Q: The target is the ribosomal processing cysteine protease Prp, from Bacillota.

Target sequence: MIHADIYFDGSLLKGFIIKGHAGMAESGKDIVCASVSALAQTTLLGLDAYLTVKPRWQLDDEGYIECWLPEGLAPEEMTKAQVIMHTMELGLLCIEESYGQYLKVSKRRWTKCC

Starting minibinder: MPRFAFKGLSKEQRKEAVKLLLEALEKALKKHDGEIALYEGPNNELIIIITIGDIEYEISFFLD

Predicted complex (target, then binder):
Amino acid sequence: MIHADIYFDGSLLKGFIIKGHAGMAESGKDIVCASVSALAQTTLLGLDAYLTVKPRWQLDDEGYIECWLPEGLAPEEMTKAQVIMHTMELGLLCIEESYGQYLKVSKRRWTKCC
Amino acid sequence: MPRFAFKGLSKEQRKEAVKLLLEALEKALKKHDGEIALYEGPNNELIIIITIGDIEYEISFFLD
Repeated sequence: MIHADIYFDGSLLKGFIIKGHAGMAESGKDIVCASVSALAQTTLLGLDAYLTVKPRWQLDDEGYIECWLPEGLAPEEMTKAQVIMHTMELGLLCIEESYGQYLKVSKRRWTKCC
Repeated sequence: MPRFAFKGLSKEQRKEAVKLLLEALEKALKKHDGEIALYEGPNNELIIIITIGDIEYEISFFLD
């Protein structure tokens, strides 16, 4: 099962963690893993293109992806980041609707680390 | 940014994964009044361009 945890501060999407096994699974899971990974990577490139302070992100070859918006984004940059991030969220929900046996999307509360 | 999201898939699995990605993006972009465009690059690449208002971003993936 692929888990996509999306972190919110109120209505503001602050980041996400996507994890699951890469390969070694049923063909349907491999297809969903690739699609989810591509969607997440598209989102990372969108954020990188429009944010002057870059998001912090990590990607590994075991199907782990994380991304966090930086603090102190200008309002215009935060607005663009929300459009890009919510596009990913909607895409993930569309995949989950058809492939809920392979993907679970969950909303989590974002808290500033101390 | 990594460009190898489809590594390890057969040709048929890759077609299905790309189809799934595009269906998800099309549905999501309708909610934002956005558009998606697809191109094949000269190096066996899939190029995806997403446009939402004045936001435009591009990513490419190897299909090998």

A: All structures and binding effects here are computed predictions, not laboratory measurements.

Q: Where does the L9N/A17R/L25V variant land relative to the starting design?

A: Far below it in predicted binding, with no reliable pose. Originally, binder L9 touches target A34, while A17 and L25 in the binder's first helix meet target I31 and L39, respectively. A17's backbone also hydrogen-bonds to target S35. Arginine may crowd that close approach, but any of the mutations could be responsible. The starting design remains the reference, meaning the best so far.

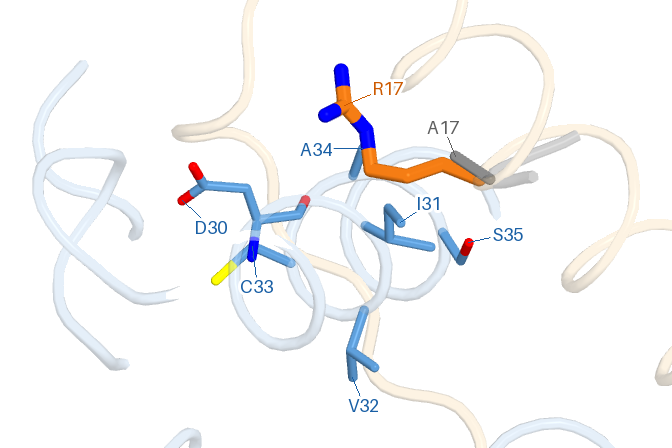
A17R, overlaid on the earlier pose, near target I31 and S35, with the old side chain gray, the new one orange and target residues blue. Throughout, dashed lines are the polar contacts of just the one model drawn; the description keeps to bonds found in a majority of the models.

Q: Does R3N strengthen binding?

A: Yes, in the prediction, and it becomes the reference. Either residue in this binder loop only grazes target Q41. However, binder M1 gains contact with target L59, and binder F4 with target D60 and D61, so the benefit may come from how the neighbors settle.

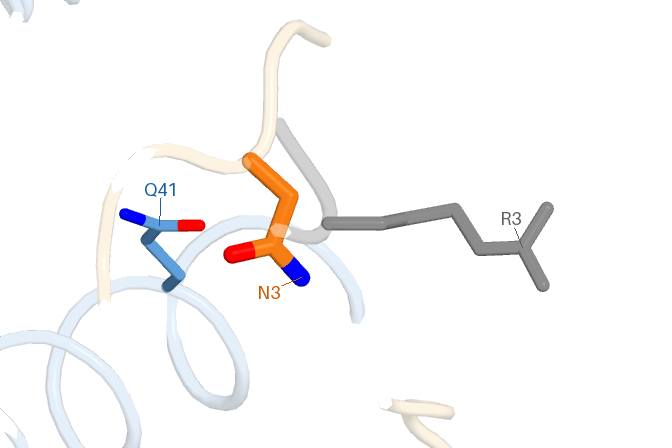
R3N beside target Q41.

Q: Is F4R deleterious to binding?

A: Yes, it is predicted to be, and is dropped. The binder's phenylalanine lies against target L59, D60 and D61. Arginine trades that for a salt bridge to D61, while binder K7 loses its own bridge there. The ring's broad contact seems worth more than a relocated charge pair.

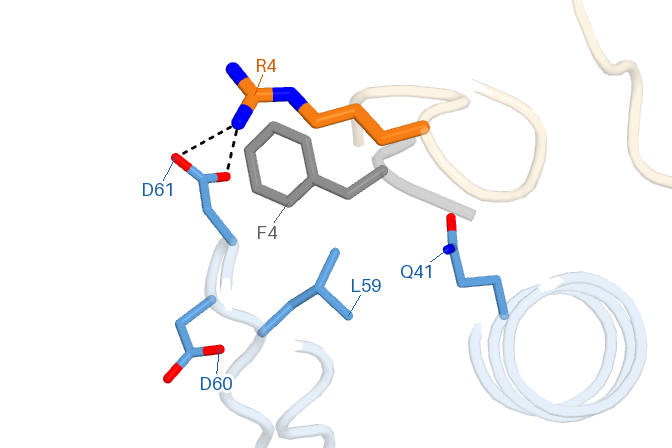
F4R with target L59, D60 and D61.

Q: Is H32N/I55M a stronger or weaker binder than the reference?

A: Stronger, as modelled, and both mutations carry forward. In a binder loop, asparagine replaces histidine's contacts with target T87 and L90 with a hydrogen bond to T87. On the binder's third strand, methionine meets the same target residues as isoleucine: Y50, K80, V83 and I84. Its flexibility may suit this largely nonpolar patch, but neither mutation can be credited alone.

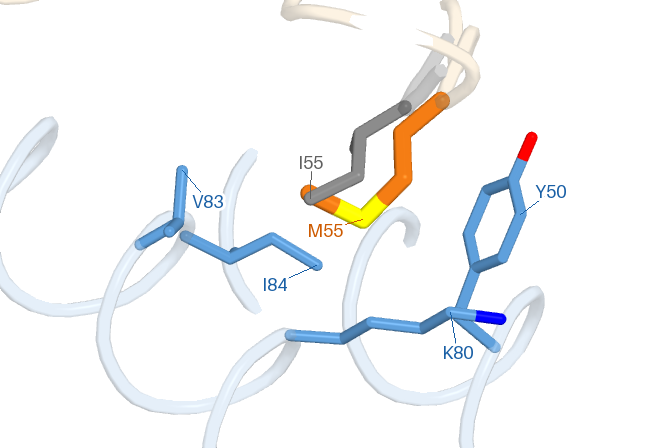
I55M among target Y50, K80, V83 and I84.

Q: Where does N32F/I59Q land?

A: About level in predicted binding, so the reference stands. Binder F32 exchanges the hydrogen bond for contact with target V83, H86 and T87. On the third strand, binder Q59 keeps target T42 and L45 but loses Q41. Both may be tolerated, or their effects may cancel.

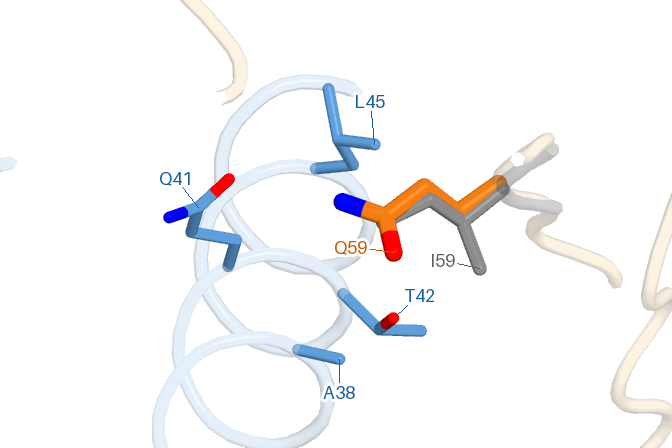
I59Q near target Q41, T42 and L45.

Q: Does E23R/A28G/D64N strengthen binding?

A: Yes, the computed binding improves, making this the reference. In the binder's helix, R23 brushes target C94, S98 and Y99, where glutamate had no lasting contact. A28 rested on target L90, whereas glycine only skims T87, L90 and G91. Binder position 64 stays off the interface, and binder N32 loses its hydrogen bond. These contacts don't readily explain the gain.

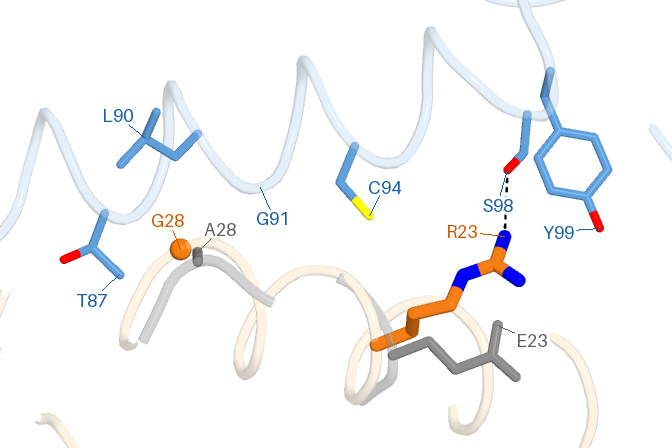
A28G and E23R along target T87, L90, G91, C94, S98 and Y99.

Q: Is L20R/F61Y deleterious?

A: Yes, severely in the prediction, with no dependable pose, so it is discarded. Binder L20 sits among target V32, S35, I95 and Y99, a mostly hydrophobic site where a charge is probably costly. The hydroxyl added to binder F61, which touches target A38, could also contribute.

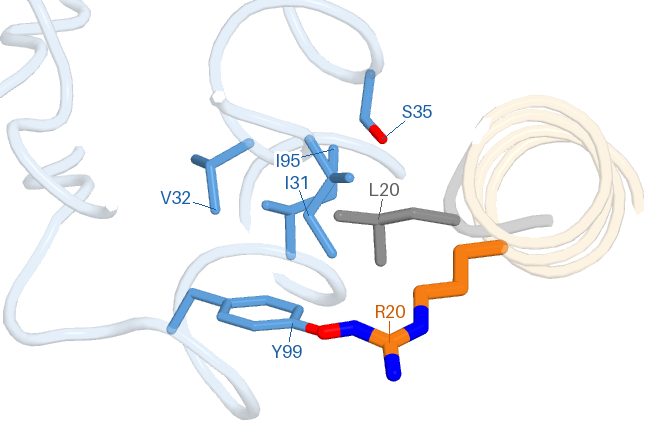
L20R with target V32, S35, I95 and Y99.

Q: Is M55E/I59L stronger or weaker?

A: Much weaker, as predicted, and the reference holds. The binder cannot be placed with confidence. Glutamate brings a charge to the nonpolar patch around target V83 and I84, a plausible cause. Leucine also changes the branching of the binder side chain that meets target Q41, T42 and L45.

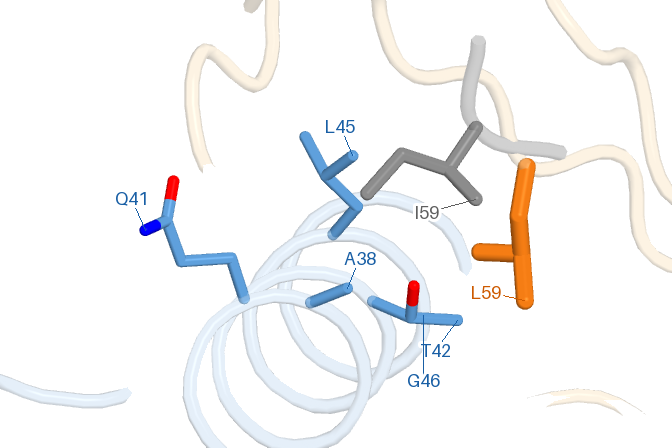
I59L near target Q41, T42 and L45.

Q: Where does G28H/M55L land?

A: Far below the reference in modelled binding, and it is set aside with its pose uncertain. Binder G28 lies near the target helix at T87, L90 and G91, where a ring may not fit. Leucine keeps binder position 55 hydrophobic, though its shape could matter too.

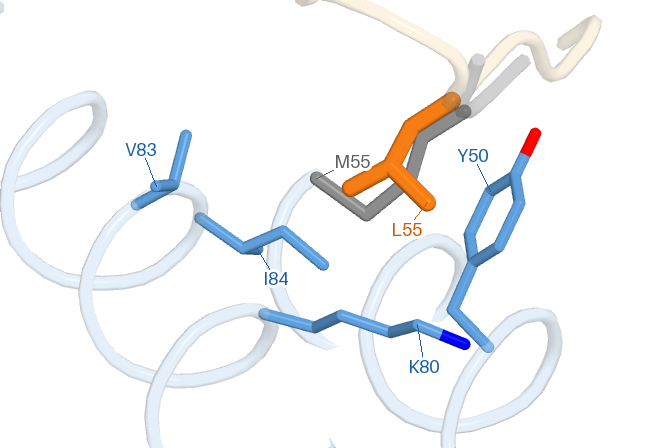
M55L with target Y50, K80, V83 and I84.

Q: Does R23K/Y57G strengthen binding?

A: No, predicted binding falls sharply, and neither mutation is kept. Binder K23 makes firmer contact than arginine, touching target C94 and hydrogen-bonding to S98. But glycine removes the binder ring that covered target T42, G46 and I84, and may loosen the third strand. That loss is the likelier cause.

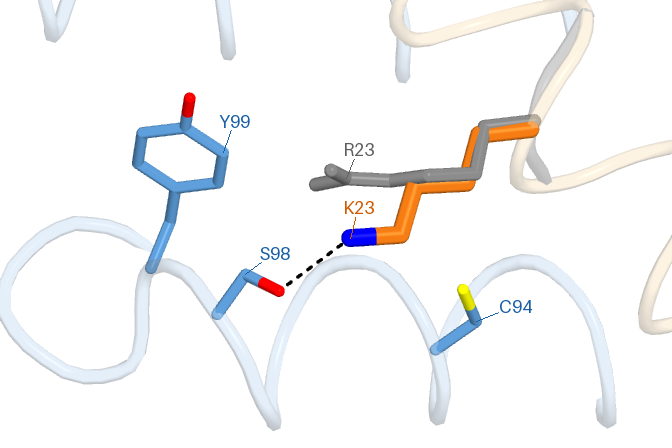
R23K beside target C94, S98 and Y99.

Q: Is F6I/L20S deleterious?

A: Yes, it is expected to be very damaging and is not retained. No trustworthy pose emerges. Small, polar serine would leave the site between target V32 and I95 poorly filled. The binder also loses the loop ring that touches target A34, so the blame may be shared.

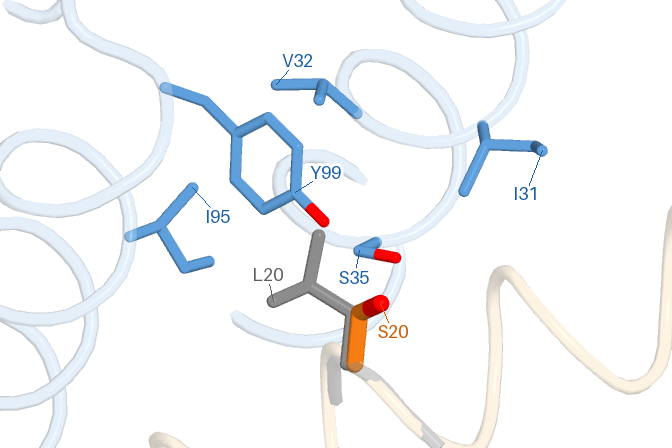
L20S, overlaid on the earlier pose, near target V32, S35, I95 and Y99.

Q: Is G28L/D54Y stronger or weaker?

A: Far weaker in the prediction, with no settled pose, leaving the reference unchanged. Binder D54, in a loop, only grazes target Y50, and tyrosine adds bulk there. As with histidine, leucine at binder position 28 suggests crowding against the target helix, though neither appears alone.

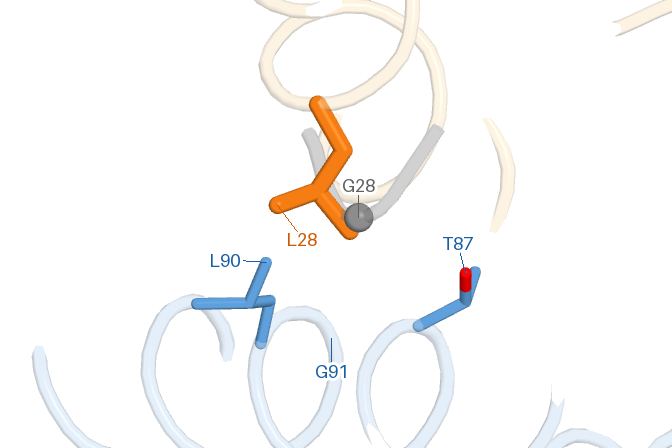
G28L facing target T87, L90 and G91.

Q: Where does A24G land?

A: On par in computed binding, so alanine stays. Its methyl group, on the binder's helix, rests against target G91 and I95, while glycine only skims these and C94. The methyl apparently adds little.

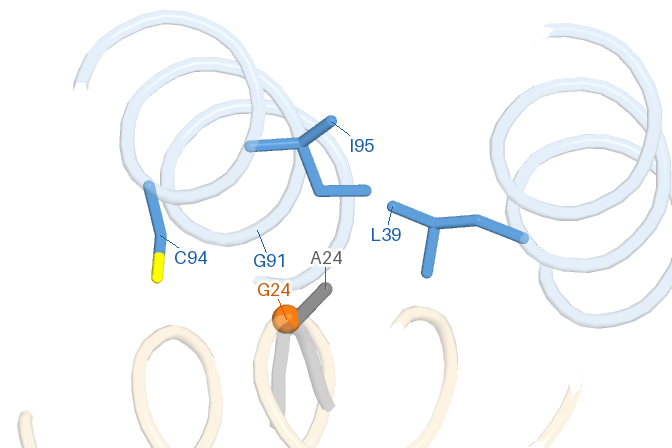
A24G near target G91, C94 and I95.

Q: Does E56D strengthen binding?

A: No, predicted binding stays about the same, and glutamate remains. Both binder residues hydrogen-bond to target Y50 through the backbone, which probably explains why shortening the side chain matters little.

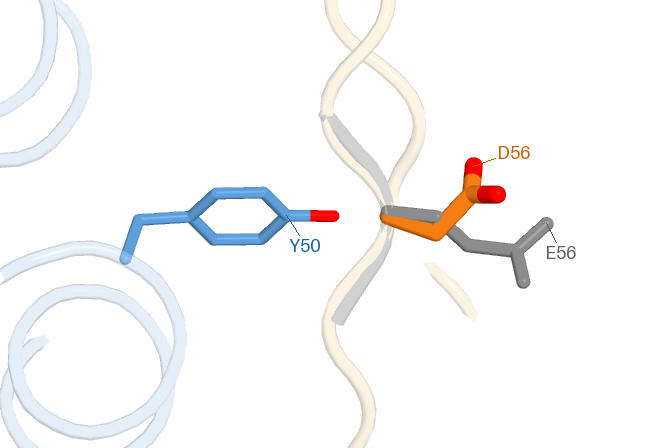
E56D beside target Y50.

Q: Is K15E/M55K deleterious?

A: Yes, greatly, as modelled, so the reference stands. Binder position 15 makes no lasting contact with either charge. Binder K55 touches target Y50 and forms a backbone hydrogen bond with it, but gives up K80, V83 and I84. Binder M1 also loses target Q41, L44 and L45. As with glutamate, a charge seems ill suited to position 55.

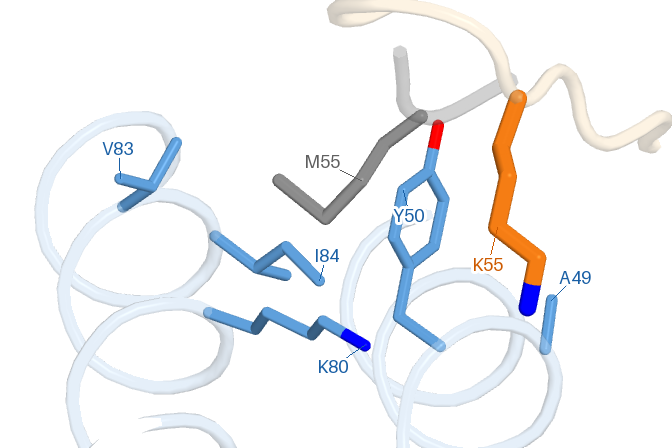
M55K with target Y50, K80, V83 and I84.

Q: Is F6Y/L20V stronger or weaker?

A: Weaker in the prediction, and it is dropped. Binder Y6 adds target A38 to its A34 contact, but the shorter V20 no longer reaches target V32. Binder F4 and K7 also lose packing against target D61. Valine may preserve the site's hydrophobic character better than arginine or serine while still underfilling it, though each comes with another mutation.

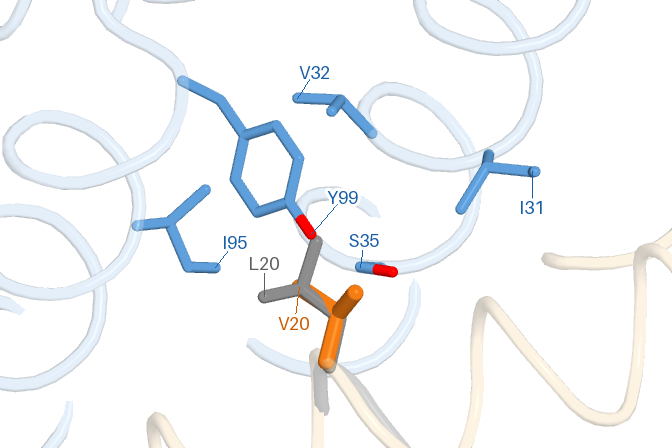
L20V among target V32, S35, I95 and Y99.

Q: Where does K27I land?

A: Level with the reference in predicted binding, so lysine stays. Either side chain on the binder's helix touches target C94, suggesting that this contact needs no charge.

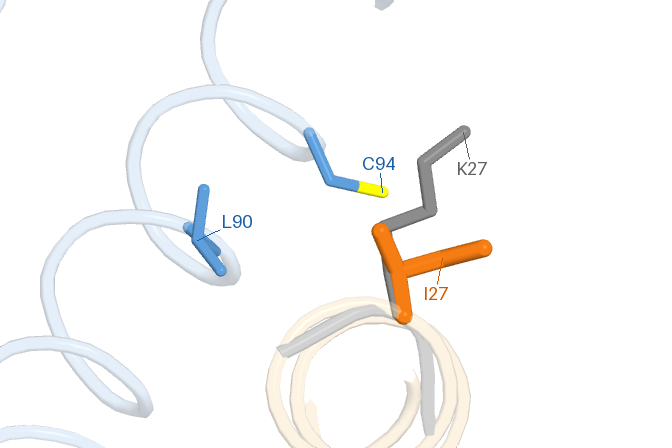
K27I near target L90 and C94.

Q: Which design is best overall?

A: The one carrying R3N/E23R/A28G/H32N/I55M/D64N, which has a confidently modelled interface and is predicted to bind far better than the start.

Final sequence: MPNFAFKGLSKEQRKEAVKLLLRALEKGLKKNDGEIALYEGPNNELIIIITIGDMEYEISFFLN

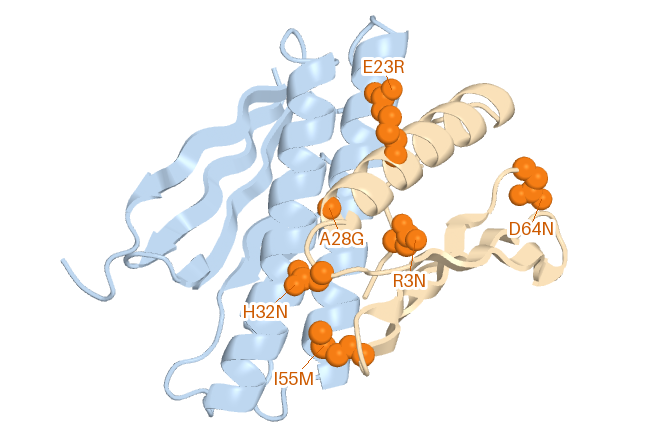
The final complex, with the target pale blue, the binder pale orange and the mutated side chains as orange spheres.

Q: What does this target want from a binder?

A: The predictions favor broad, mostly nonpolar coverage of its helices. On the binder's helix, that means leucine at 20 between target V32 and I95, with small residues at 24 and 28, and probably 17. On the third strand, they favor methionine, or a similar hydrophobe, at 55 against target Y50, V83 and I84, and tyrosine at 57 over target T42 and G46. In the binder's opening loop, they favor asparagine over arginine at 3 and phenylalanine at 4 against target L59 to D61, with binder K7 supplying a salt bridge to D61.

Binder positions 27 and 56 look more forgiving. The changes to avoid appear to be charge at 20 or 55, a smaller residue at 20, bulk at 28, and loss of the rings at 4 or 57. Apart from position 4, those warnings are inferred from combined mutations.